# Holding a greasy, charged helical surface: a binder for a DUF2059 domain-containing protein

How does a small protein grip a surface that is oily and charged at once? The target is a DUF2059 domain-containing protein from unclassified Synechococcus, and the sequence shown may be one domain of it. The site is mostly helical. It offers phenylalanines, valines and an isoleucine, which favor greasy partners, alongside Glu69, Arg73, Asp86 and Arg90, whose charges favor opposite charges.

The binder is an 86-residue minibinder that meets this surface mainly with helices 1 and 2. Every structure and every verdict here is computed by a prediction model; nothing has been measured in a laboratory.

Target sequence: MTTQASVLGLLLVSNVPVLAQPPSEALVREALACTRAEERFTVGRDNGFQAGFNSVASSSMLPEAVKQEILRRFQRVADQVFSWRDVESRFIELYQTHYTKAELEGLMRFCSDPAYRALVEADLKMIPASMQIGVEFQPQIQSLMQKELEEVFQELSK

Starting design, the first reference: EDDDEDIAEAIMERLIKLAKEIIKDLKEKYGDDDDDEIEFFVMQLLAQLLSFYFLFFGDFNPELFLKFLRRLISSSSFRRRRRRRR

Backbone model:
């Protein structure tokens, strides 16, 4: 009760429209550019997909030429379905739902800071290395996914 | 956010269409002996792309994810092959 009453009192007395106001699409696009979101998305997608492909390919008896053609074709599928242009509008909607205008304006004050720019660059370079942590769990993930697919196949056999 | 299911359905339909084209082309190129393995391989990669979609769009929704897996399986050639065995 006291926590809810305190939050309500602050909203009634202080800048409620500022606290509740969603960011504009233009402000979200600036925030996405500030954090280099397109590059982070593309690098993360490509590295994650390559790791998943390697796991599936290691257990497959298909000829290597067939595996490589499947990889090439699915990289094109990823580019057609999960390009930044395909997902950007969804990220904009997500940011407008979960962030306030004030929060993103706060982020924008840091965008020109050289230390922040260096941090963003370092985070981008970290993505392939951090994906290797996930590779350690890939056998467990593949086993669970195979189990789920087998359950769906059994359901379809009725 | 309330429209997450509709957005996911559009992506799923595009993925299923592209996967069917890949499977068809590879079966024609490499023959029947590998047909089941090709389909299984492609379906596993498709499930991984769906997993990336849910991770990038925030909340992982297991009910929505399972719904997509079921729609993928029910619309694939796996369904026709299994029915022919019966």
């Amino acid at each position: 009760m006291t926590t809810q009453a305190s939050v309500l009192g602050l909203l009634l007395v202080s800048n409620v429209p500022v606290l509740a106001q969603p960011p504009s699409e233009a402000l979200v696009r600036e925030a996405l550019a500030c954090t280099r979101a397109e590059e982070r998305f593309t690098v993360g997608r490509d590295n994650g997909f390559q790791a998943g492909f390697n796991s599936v390919a290691s257990s497959s008896m298909l000829p290597e030429a067939v595996k490589q053609e499947i990889l090439r074709r699915f990289q094109r599928v990823a580019d057609q379905v999960f390009s930044w242009r395909d997902v950007e509008s969804r990220f904009i909607e997500l940011y407008q739902t979960h962030y306030t205008k004030a929060e993103l304006e706060g982020l924008m004050r840091f965008c020109s800071d050289p230390a922040y720019r260096a941090l963003v660059e370092a985070d981008l370079k970290m993505i392939p290395a951090s994906m290797q942590i996930g590779v350690e769990f890939q056998p467990q993930i593949q086993s669970l996914m195979q189990k789920e697919l087998e359950e769906v196949f059994q359901e379809l056999s009725k | 956010e309330d429209d997450d299911e509709d957005i996911a359905e559009a992506i799923m339909e595009r993925l299923i269409k592209l996967a069917k084209e890949i499977i068809k082309d590879l079966k024609e190129k490499y023959g029947d002996d590998d047909d089941d393995e090709i389909e299984f391989f492609v379906m596993q990669l498709l499930a991984q792309l769906l997993s990336f979609y849910f991770l990038f769009f925030g909340d992982f929704n297991p009910e929505l994810f399972l719904k997509f897996l079921r729609r993928l399986i029910s619309s694939s050639s796996f369904r026709r092959r299994r029915r022919r065995r019966r």

Mutations are always in the binder, and each trial is compared with the reference of that moment.

## Helix 1 flank and helix 2 core

Problem (trial 1): Leu26Phe, on helix 1, is paired with Arg82Leu, on helix 4. Is the pair likely to be harmful to binding?

Solution: No, the prediction is likely neutral, and the reference stays. Leu26 lies against the target's Glu69 and Ile70; Phe26 keeps both and adds the target's Arg73. Arg82 gives up a hydrogen bond to the target's Ser157, while Leu82 rests on the target's Phe153 instead. One greasy side chain replacing another at 26 plausibly changes little.

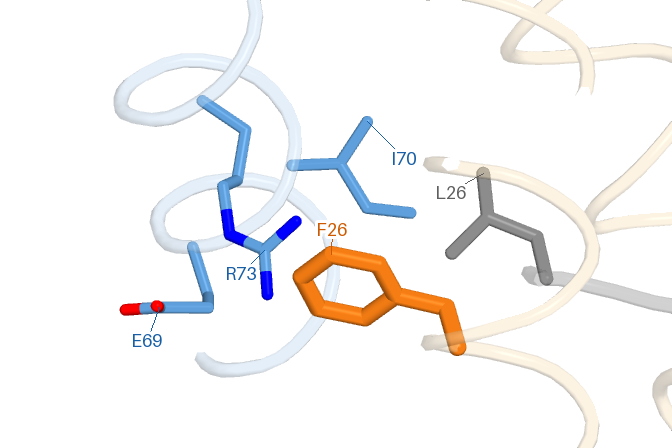
Close-up of Leu26Phe with the target's Glu69, Ile70 and Arg73; the old side chain is gray, the new one orange and the target's residues blue. Throughout, dashed lines are the polar contacts of just the one model drawn; the text counts only contacts that most of the models share.

Problem (trial 2): Leu26Arg, on helix 1, is joined by Phe41Leu, on helix 2. Would you call this variant a gain or a loss for binding?

Solution: Seemingly a loss, and a large one by prediction; the reference is kept. The model finds no settled placement for the variant. In the reference, Phe41 is a hub, touching the target's Phe53, Val56, Ala57, Ser60, Leu62, Lys67 and Ile70. Leucine is smaller and not aromatic, so it probably fills that space less well, but the Arg26 change could be equally to blame.

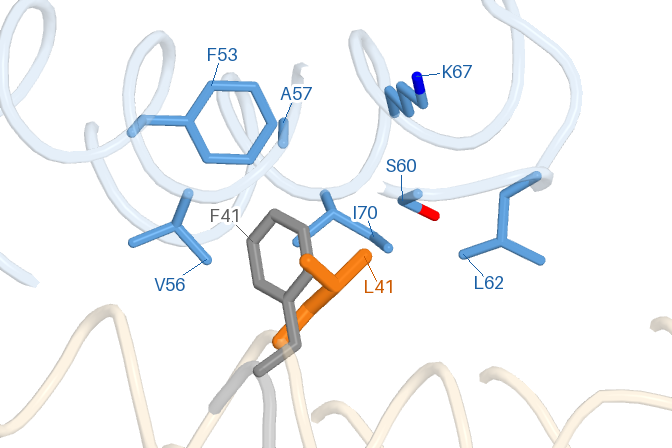
Close-up of Phe41Leu with the target's Phe53, Val56, Ala57, Ser60, Leu62, Lys67 and Ile70.

Problem (trial 3): Leu45Asp, on helix 2, comes with Leu69Met, on helix 3. What is the expected affinity change?

Solution: A decrease is predicted, so the reference does not move. Leu45 sits among the target's Phe49, Phe53, Val56 and Phe74, and Asp45 retains only Phe74. Position 69 makes at most a glancing contact either way. The likely reason is that a negative charge is poorly suited to a cluster of greasy side chains.

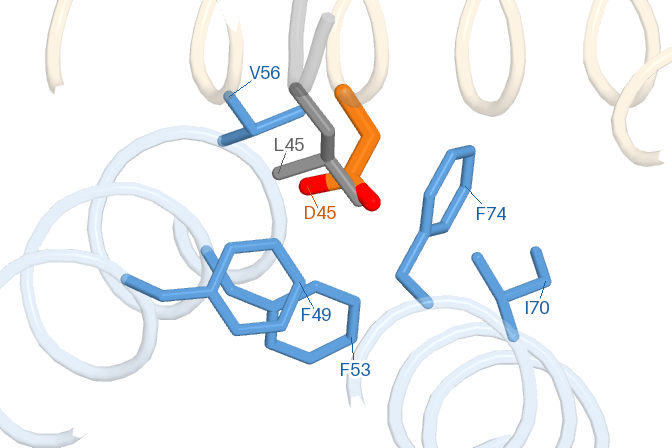
Close-up of Leu45Asp with the target's Phe49, Phe53, Val56, Ile70 and Phe74.

## The Val81 end and the Arg90 corner

Problem (trial 4): Leu15His, on helix 1, is combined with Leu66Val, on helix 3. Does the binder now bind the target better or worse than the reference?

Solution: Worse, by prediction, and the reference stands. His15 still touches the target's Val81, just as Leu15 does, and position 66 has no steady contact before or after. The contact list therefore shows little damage. Histidine is more polar than leucine, which may make it a poorer neighbor for a valine.

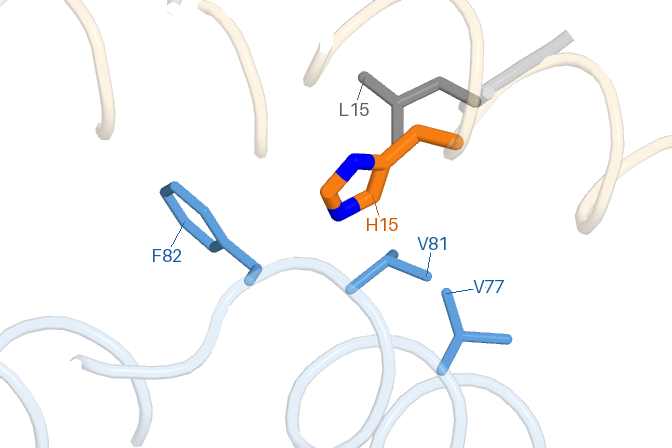
Close-up of Leu15His with the target's Val77, Val81 and Phe82.

Problem (trial 5): Arg14Thr, on helix 1, is made together with Ile38Trp, on helix 2. Would the complex be more or less stable?

Solution: Much less stable, according to the prediction, and the reference is unchanged. Arg14 forms a salt bridge with the target's Asp86, bonds to the backbone of the target's Gln80 and lies on Val81. Ile38 rests on the target's Leu62. The variant has no reliable placement, so its new contacts cannot be read. Threonine has no charge to offer Asp86, but tryptophan's bulk is also new, and the trial cannot separate the two.

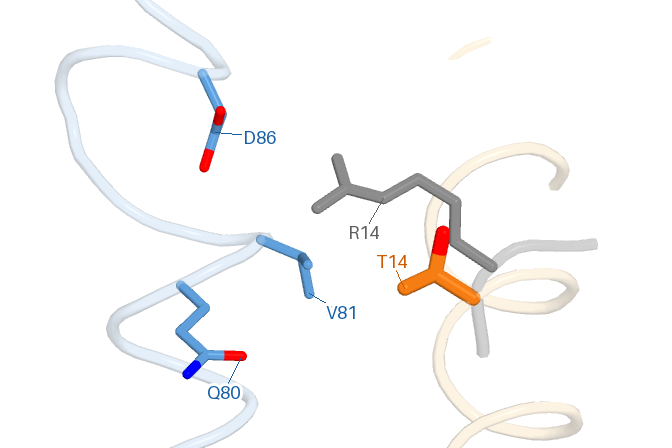
Close-up of Arg14Thr with the target's Gln80, Val81 and Asp86.

Problem (trial 6): Leu49Ala and Phe57His both fall on helix 2. Is there any binding penalty?

Solution: Yes, a penalty is predicted, and the reference remains. Leu49 lies loosely near several greasy target residues, including Phe74 and Phe82, while Phe57 covers the target's Val87 and Arg90. Neither replacement has a trustworthy position in the model. Both mutations remove greasy surface, one by size and one by polarity, which may be what costs the pair.

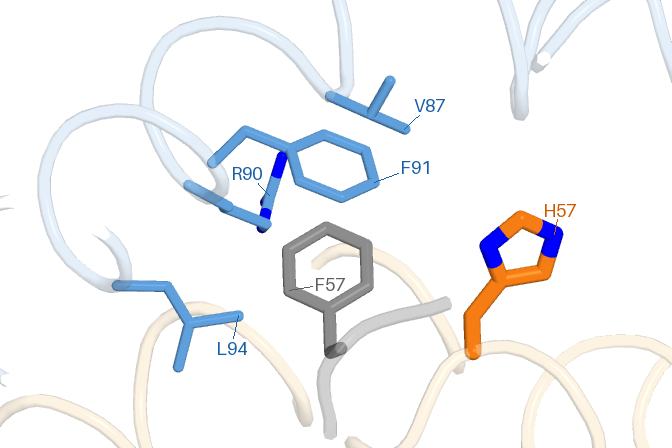
Close-up of Phe57His, with the variant laid onto the earlier design's pose, and the target's Val87, Arg90, Phe91 and Leu94.

Problem (trial 7): Tyr53Val and Phe57Leu are also neighbors on helix 2. Is this pair likely to be harmful to binding?

Solution: No, it is likely beneficial by prediction, and both mutations enter the reference. Val53 stays against the target's Phe82, and Leu57 stays against the target's Val87 and Arg90. Nearby, the binder's Phe56 trades the target's Phe91 for Arg45. Both new side chains are greasy and compact, which seems to suit these contacts, though the trial does not show which one helps.

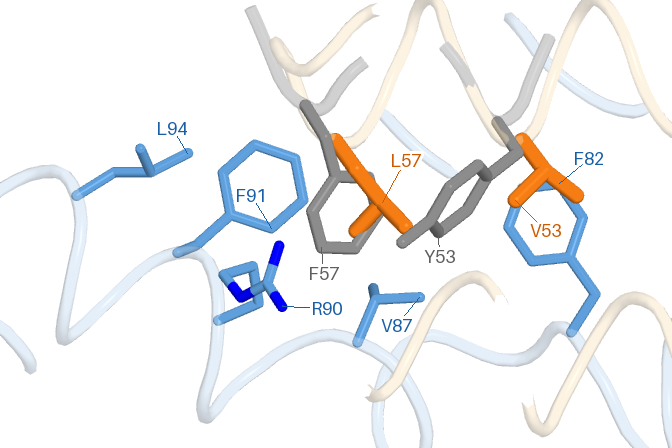
Close-up of Phe57Leu and Tyr53Val with the target's Phe82, Val87, Arg90, Phe91 and Leu94.

## Helix 1 against Val81 and Phe74, helix 2 against Gly52

Problem (trial 8): Arg14Met, on helix 1, is tried with Arg82Gly, on helix 4. Gain or loss, in your view?

Solution: Seemingly neither; the prediction is a wash, and the reference holds. In this reference Arg14 simply lies on the target's Val81, and Met14 does the same. Arg82 only grazes the target's Glu150, and Gly82 reaches nothing. Elsewhere, Leu49 gains the target's Phe49 while Ile7 loses Arg90. Methionine's long, greasy chain can plausibly stand in for the arginine's contact with valine.

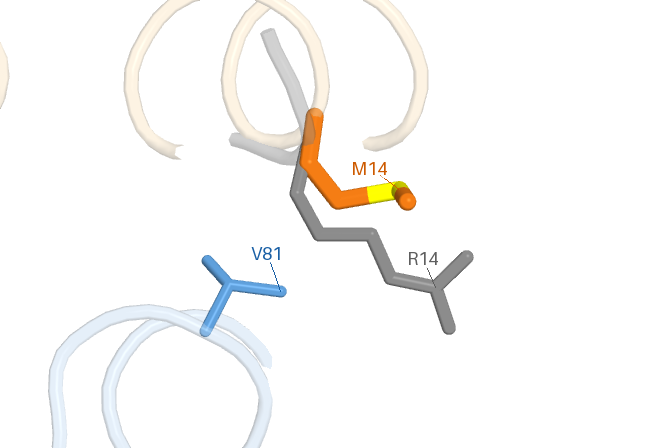
Close-up of Arg14Met with the target's Val81.

Problem (trial 9): Arg14Ile and Ile22Val both alter helix 1. What affinity change is expected?

Solution: A large decrease is predicted, and the reference is retained. The whole pose shifts. Ile14 moves from the target's Val81 to Phe82, and Val22 keeps Phe74 but exchanges Arg73 for Val77. The binder's Glu37 loses its hydrogen bond to the target's Ser60, and Ile38 leaves Leu62. Valine is shorter than isoleucine and may anchor the helix less firmly, but Ile14 could also be responsible.

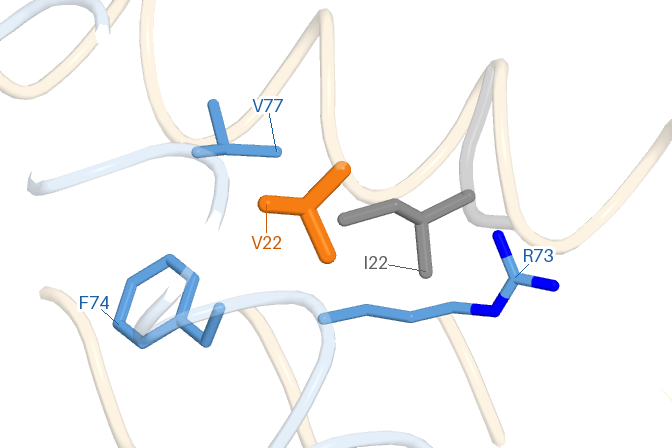
Close-up of Ile22Val with the target's Arg73, Phe74 and Val77.

Problem (trial 10): Gln48Val, on helix 2, is matched with Arg82Trp, on helix 4. Is binding better or worse than with the reference?

Solution: Better, the model predicts, and both mutations are carried forward. Val48 remains on the target's Gly52, as Gln48 was, and Trp82 now settles on the target's Phe153. Leu18 also gains Val81, and Leu49 gains Phe49. Replacing polar or charged side chains with greasy ones probably suits these surroundings, but the share owed to each mutation is unknown.

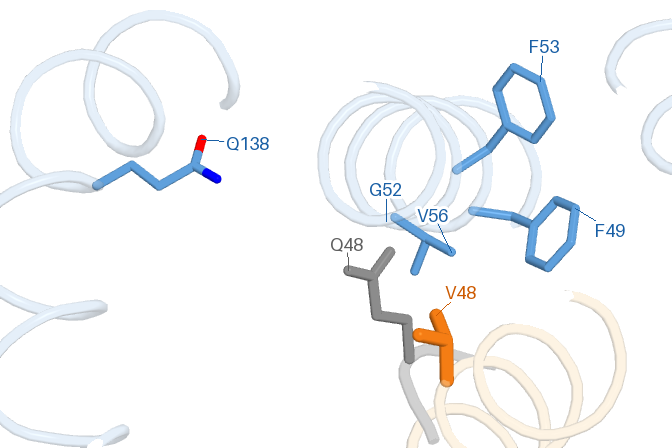
Close-up of Gln48Val with the target's Phe49, Gly52, Phe53, Val56 and Gln138.

## Polar and charged side chains across both helices

Problem (trial 11): Leu26Gln, on helix 1, is coupled with Leu57Glu, on helix 2. Would the complex be more or less stable?

Solution: Far less stable, by prediction, so the reference stays put. Gln26 keeps the target's Ile70 but loses Glu69 and Arg73. Glu57 gives up its packing on Val87 and Arg90; it gains a salt bridge with the target's Arg90, and its backbone bonds to that same residue. The new charge pairing evidently does not rescue the variant in the model. Polar glutamine may suit Ile70 less than leucine does, yet the pair cannot assign the blame.

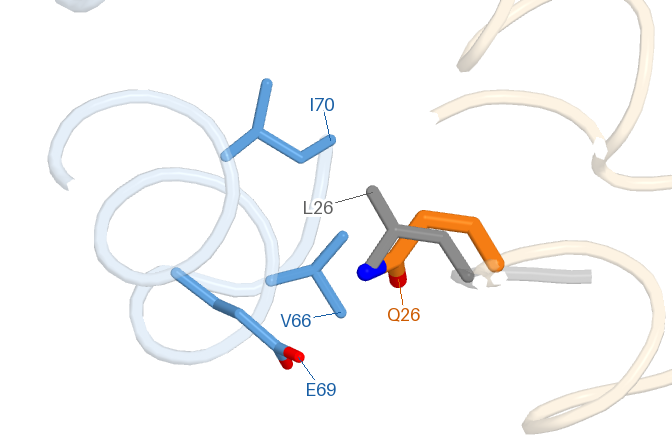
Close-up of Leu26Gln, with the old binder laid onto the new pose, and the target's Val66, Glu69 and Ile70.

Problem (trial 12): Ile22Lys, on helix 1, arrives with Leu46Tyr, on helix 2. Any binding penalty?

Solution: Yes, a severe one is predicted, and the reference is untouched. Ile22 nestles against the target's Arg73 and Phe74, and Leu46 also meets Phe74. The variant yields no dependable pose. Lysine brings a positive charge to a spot beside the target's positive Arg73, so repulsion is a reasonable suspicion, though Tyr46 is not cleared.

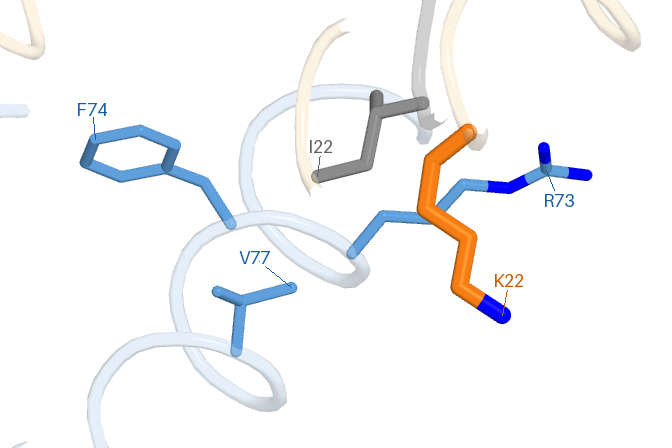
Close-up of Ile22Lys with the target's Arg73, Phe74 and Val77.

Problem (trial 13): Leu15Phe, on helix 1, is paired with Glu37Asp, on helix 2. Is this likely to be harmful to binding?

Solution: Yes, likely harmful by prediction, and the reference persists. Phe15 actually touches more of the target, adding Val77, Ala78 and Phe82 to Val81. Asp37 keeps Leu62 but loses the hydrogen bond to Ser60, and Leu45 drops Val56. These contacts do not settle why the variant falls behind; a longer contact list is clearly no guarantee.

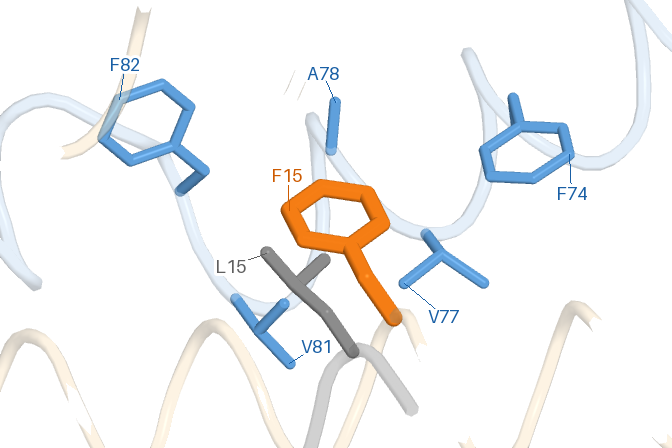
Close-up of Leu15Phe with the target's Phe74, Val77, Ala78, Val81 and Phe82.

Problem (trial 14): Lys29Tyr, on helix 1, joins Arg81Gln, on helix 4. Does the variant look like a gain or a loss?

Solution: Seemingly neither; predicted binding is about level, and the reference stays. Lys29 makes a salt bridge with the target's Glu69, while Tyr29 has no steady contact. The binder's Tyr30 also loses its hydrogen bond to Glu69. Gln81 touches nothing steadily, though Arg85 now bonds to the backbone of the target's Ser59. The model seems able to spare the Glu69 pairing, perhaps because charges near water gain less from it.

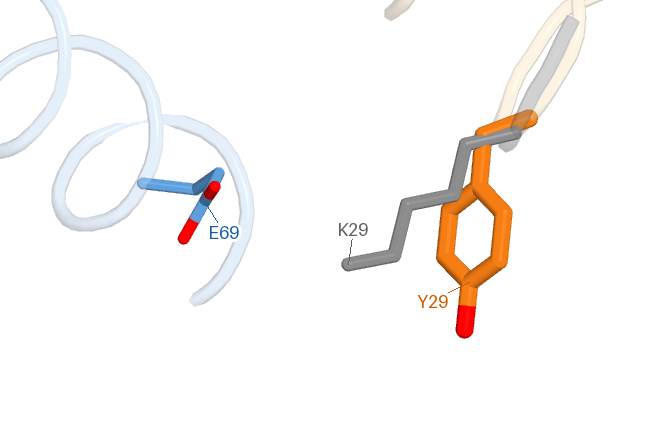
Close-up of Lys29Tyr with the target's Glu69.

## The helix 2 core and its Arg45 edge

Problem (trial 15): Leu45Ala, on helix 2, is set beside Asp59Ser, in the loop that follows. What is the expected change in affinity?

Solution: A decrease, by prediction, and the reference is kept. Ala45 holds the target's Phe53 and Phe74 but loses Phe49 and Val56. Asp59 only brushes the target's Arg90, and Ser59 makes no steady contact. Alanine is greasy but small, so it probably leaves space that leucine fills.

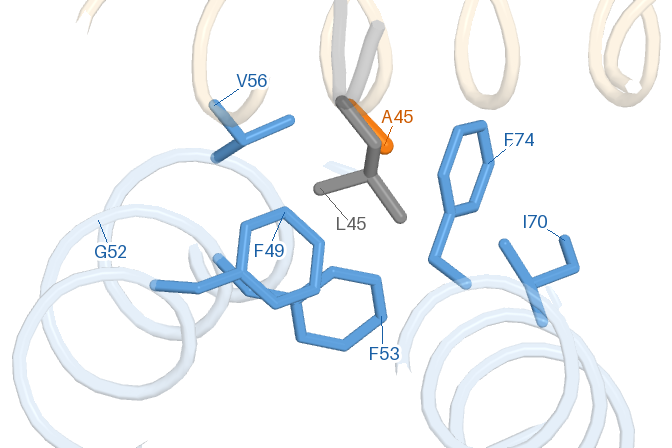
Close-up of Leu45Ala with the target's Phe49, Gly52, Phe53, Val56, Ile70 and Phe74.

Problem (trial 16): Phe52Glu, on helix 2, is introduced with Phe78Met, on helix 4. Does the binder hold the target better or worse than the reference?

Solution: Better, by prediction, and both mutations join the reference. Glu52 keeps the target's Gly48 and Phe49, adds Arg45, and bonds to the backbone of Phe49. Met78 loses the contact with Phe153 that Phe78 had. An acid beside the target's basic Arg45 is a plausible source of the gain, although the two mutations are not tested apart.

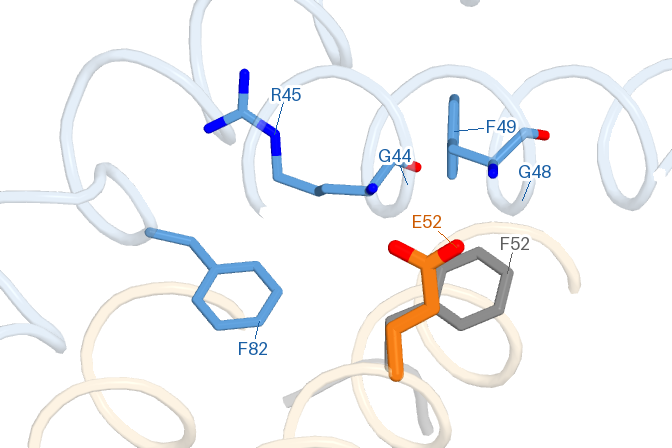
Close-up of Phe52Glu with the target's Gly44, Arg45, Gly48, Phe49 and Phe82.

Problem (trial 17): Leu18Asp, on helix 1, is made with Pro62Arg, on helix 3. Would the complex be more or less stable?

Solution: About equally stable, the prediction says, so the reference does not change. Asp18 stays near the target's Val77 but loses Val81, and position 62 has no steady contact before or after. Leu57 gains a backbone hydrogen bond to the target's Arg90. A charge replacing leucine beside valines would usually be expected to cost something, and the contacts do not explain why it does not here.

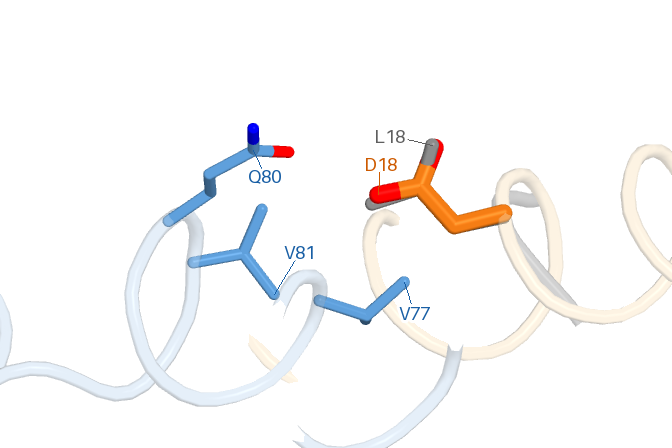
Close-up of Leu18Asp with the target's Val77, Gln80 and Val81.

The best design overall is therefore the one from trial 16. It carries Gln48Val, Phe52Glu, Tyr53Val, Phe57Leu, Phe78Met and Arg82Trp, and is predicted to bind far better than the start.

Final design: EDDDEDIAEAIMERLIKLAKEIIKDLKEKYGDDDDDEIEFFVMQLLAVLLSEVFLFLGDFNPELFLKFLRRLISSSSMRRRWRRRR

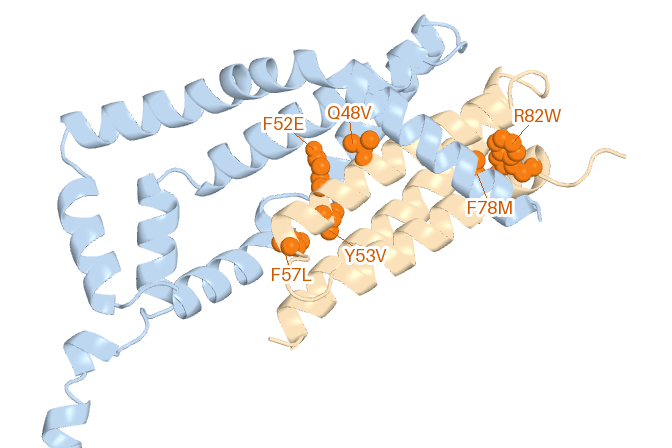
The whole final complex, with the target in pale blue, the binder in pale orange, and the side chains that differ from the start as orange spheres.

## What this target wants from a binder

The predictions favor a greasy core on helix 2. Leu45 is the clearest case: both a charged and a small replacement fall behind, so a large greasy side chain looks best among the target's Phe49, Phe53, Val56 and Phe74. Phe41 has the widest contacts, and its one replacement, by leucine, belongs to a badly losing pair.

On helix 1, Ile22 looks sensitive, since valine and lysine both appear in heavy losses. Leucine is the best choice seen at 15. Position 26 accepts phenylalanine, but arginine and glutamine appear only in large losses. Leu18 and Lys29 look more forgiving, as does Arg14 toward methionine, though not clearly toward threonine or isoleucine.

Around the edges, the favored choices are valine at 48 and 53, leucine at 57, and glutamate at 52 near the target's Arg45. All come from paired gains, so their separate worth is uncertain. The same holds for tryptophan at 82, where leucine and glycine make no clear difference.

What to avoid, as far as the model can tell, is polarity or charge at 22, 26, 45 and 57, even where a salt bridge forms, as with Glu57. Charge appears more useful where an opposite charge lies close and greasy packing is not given up.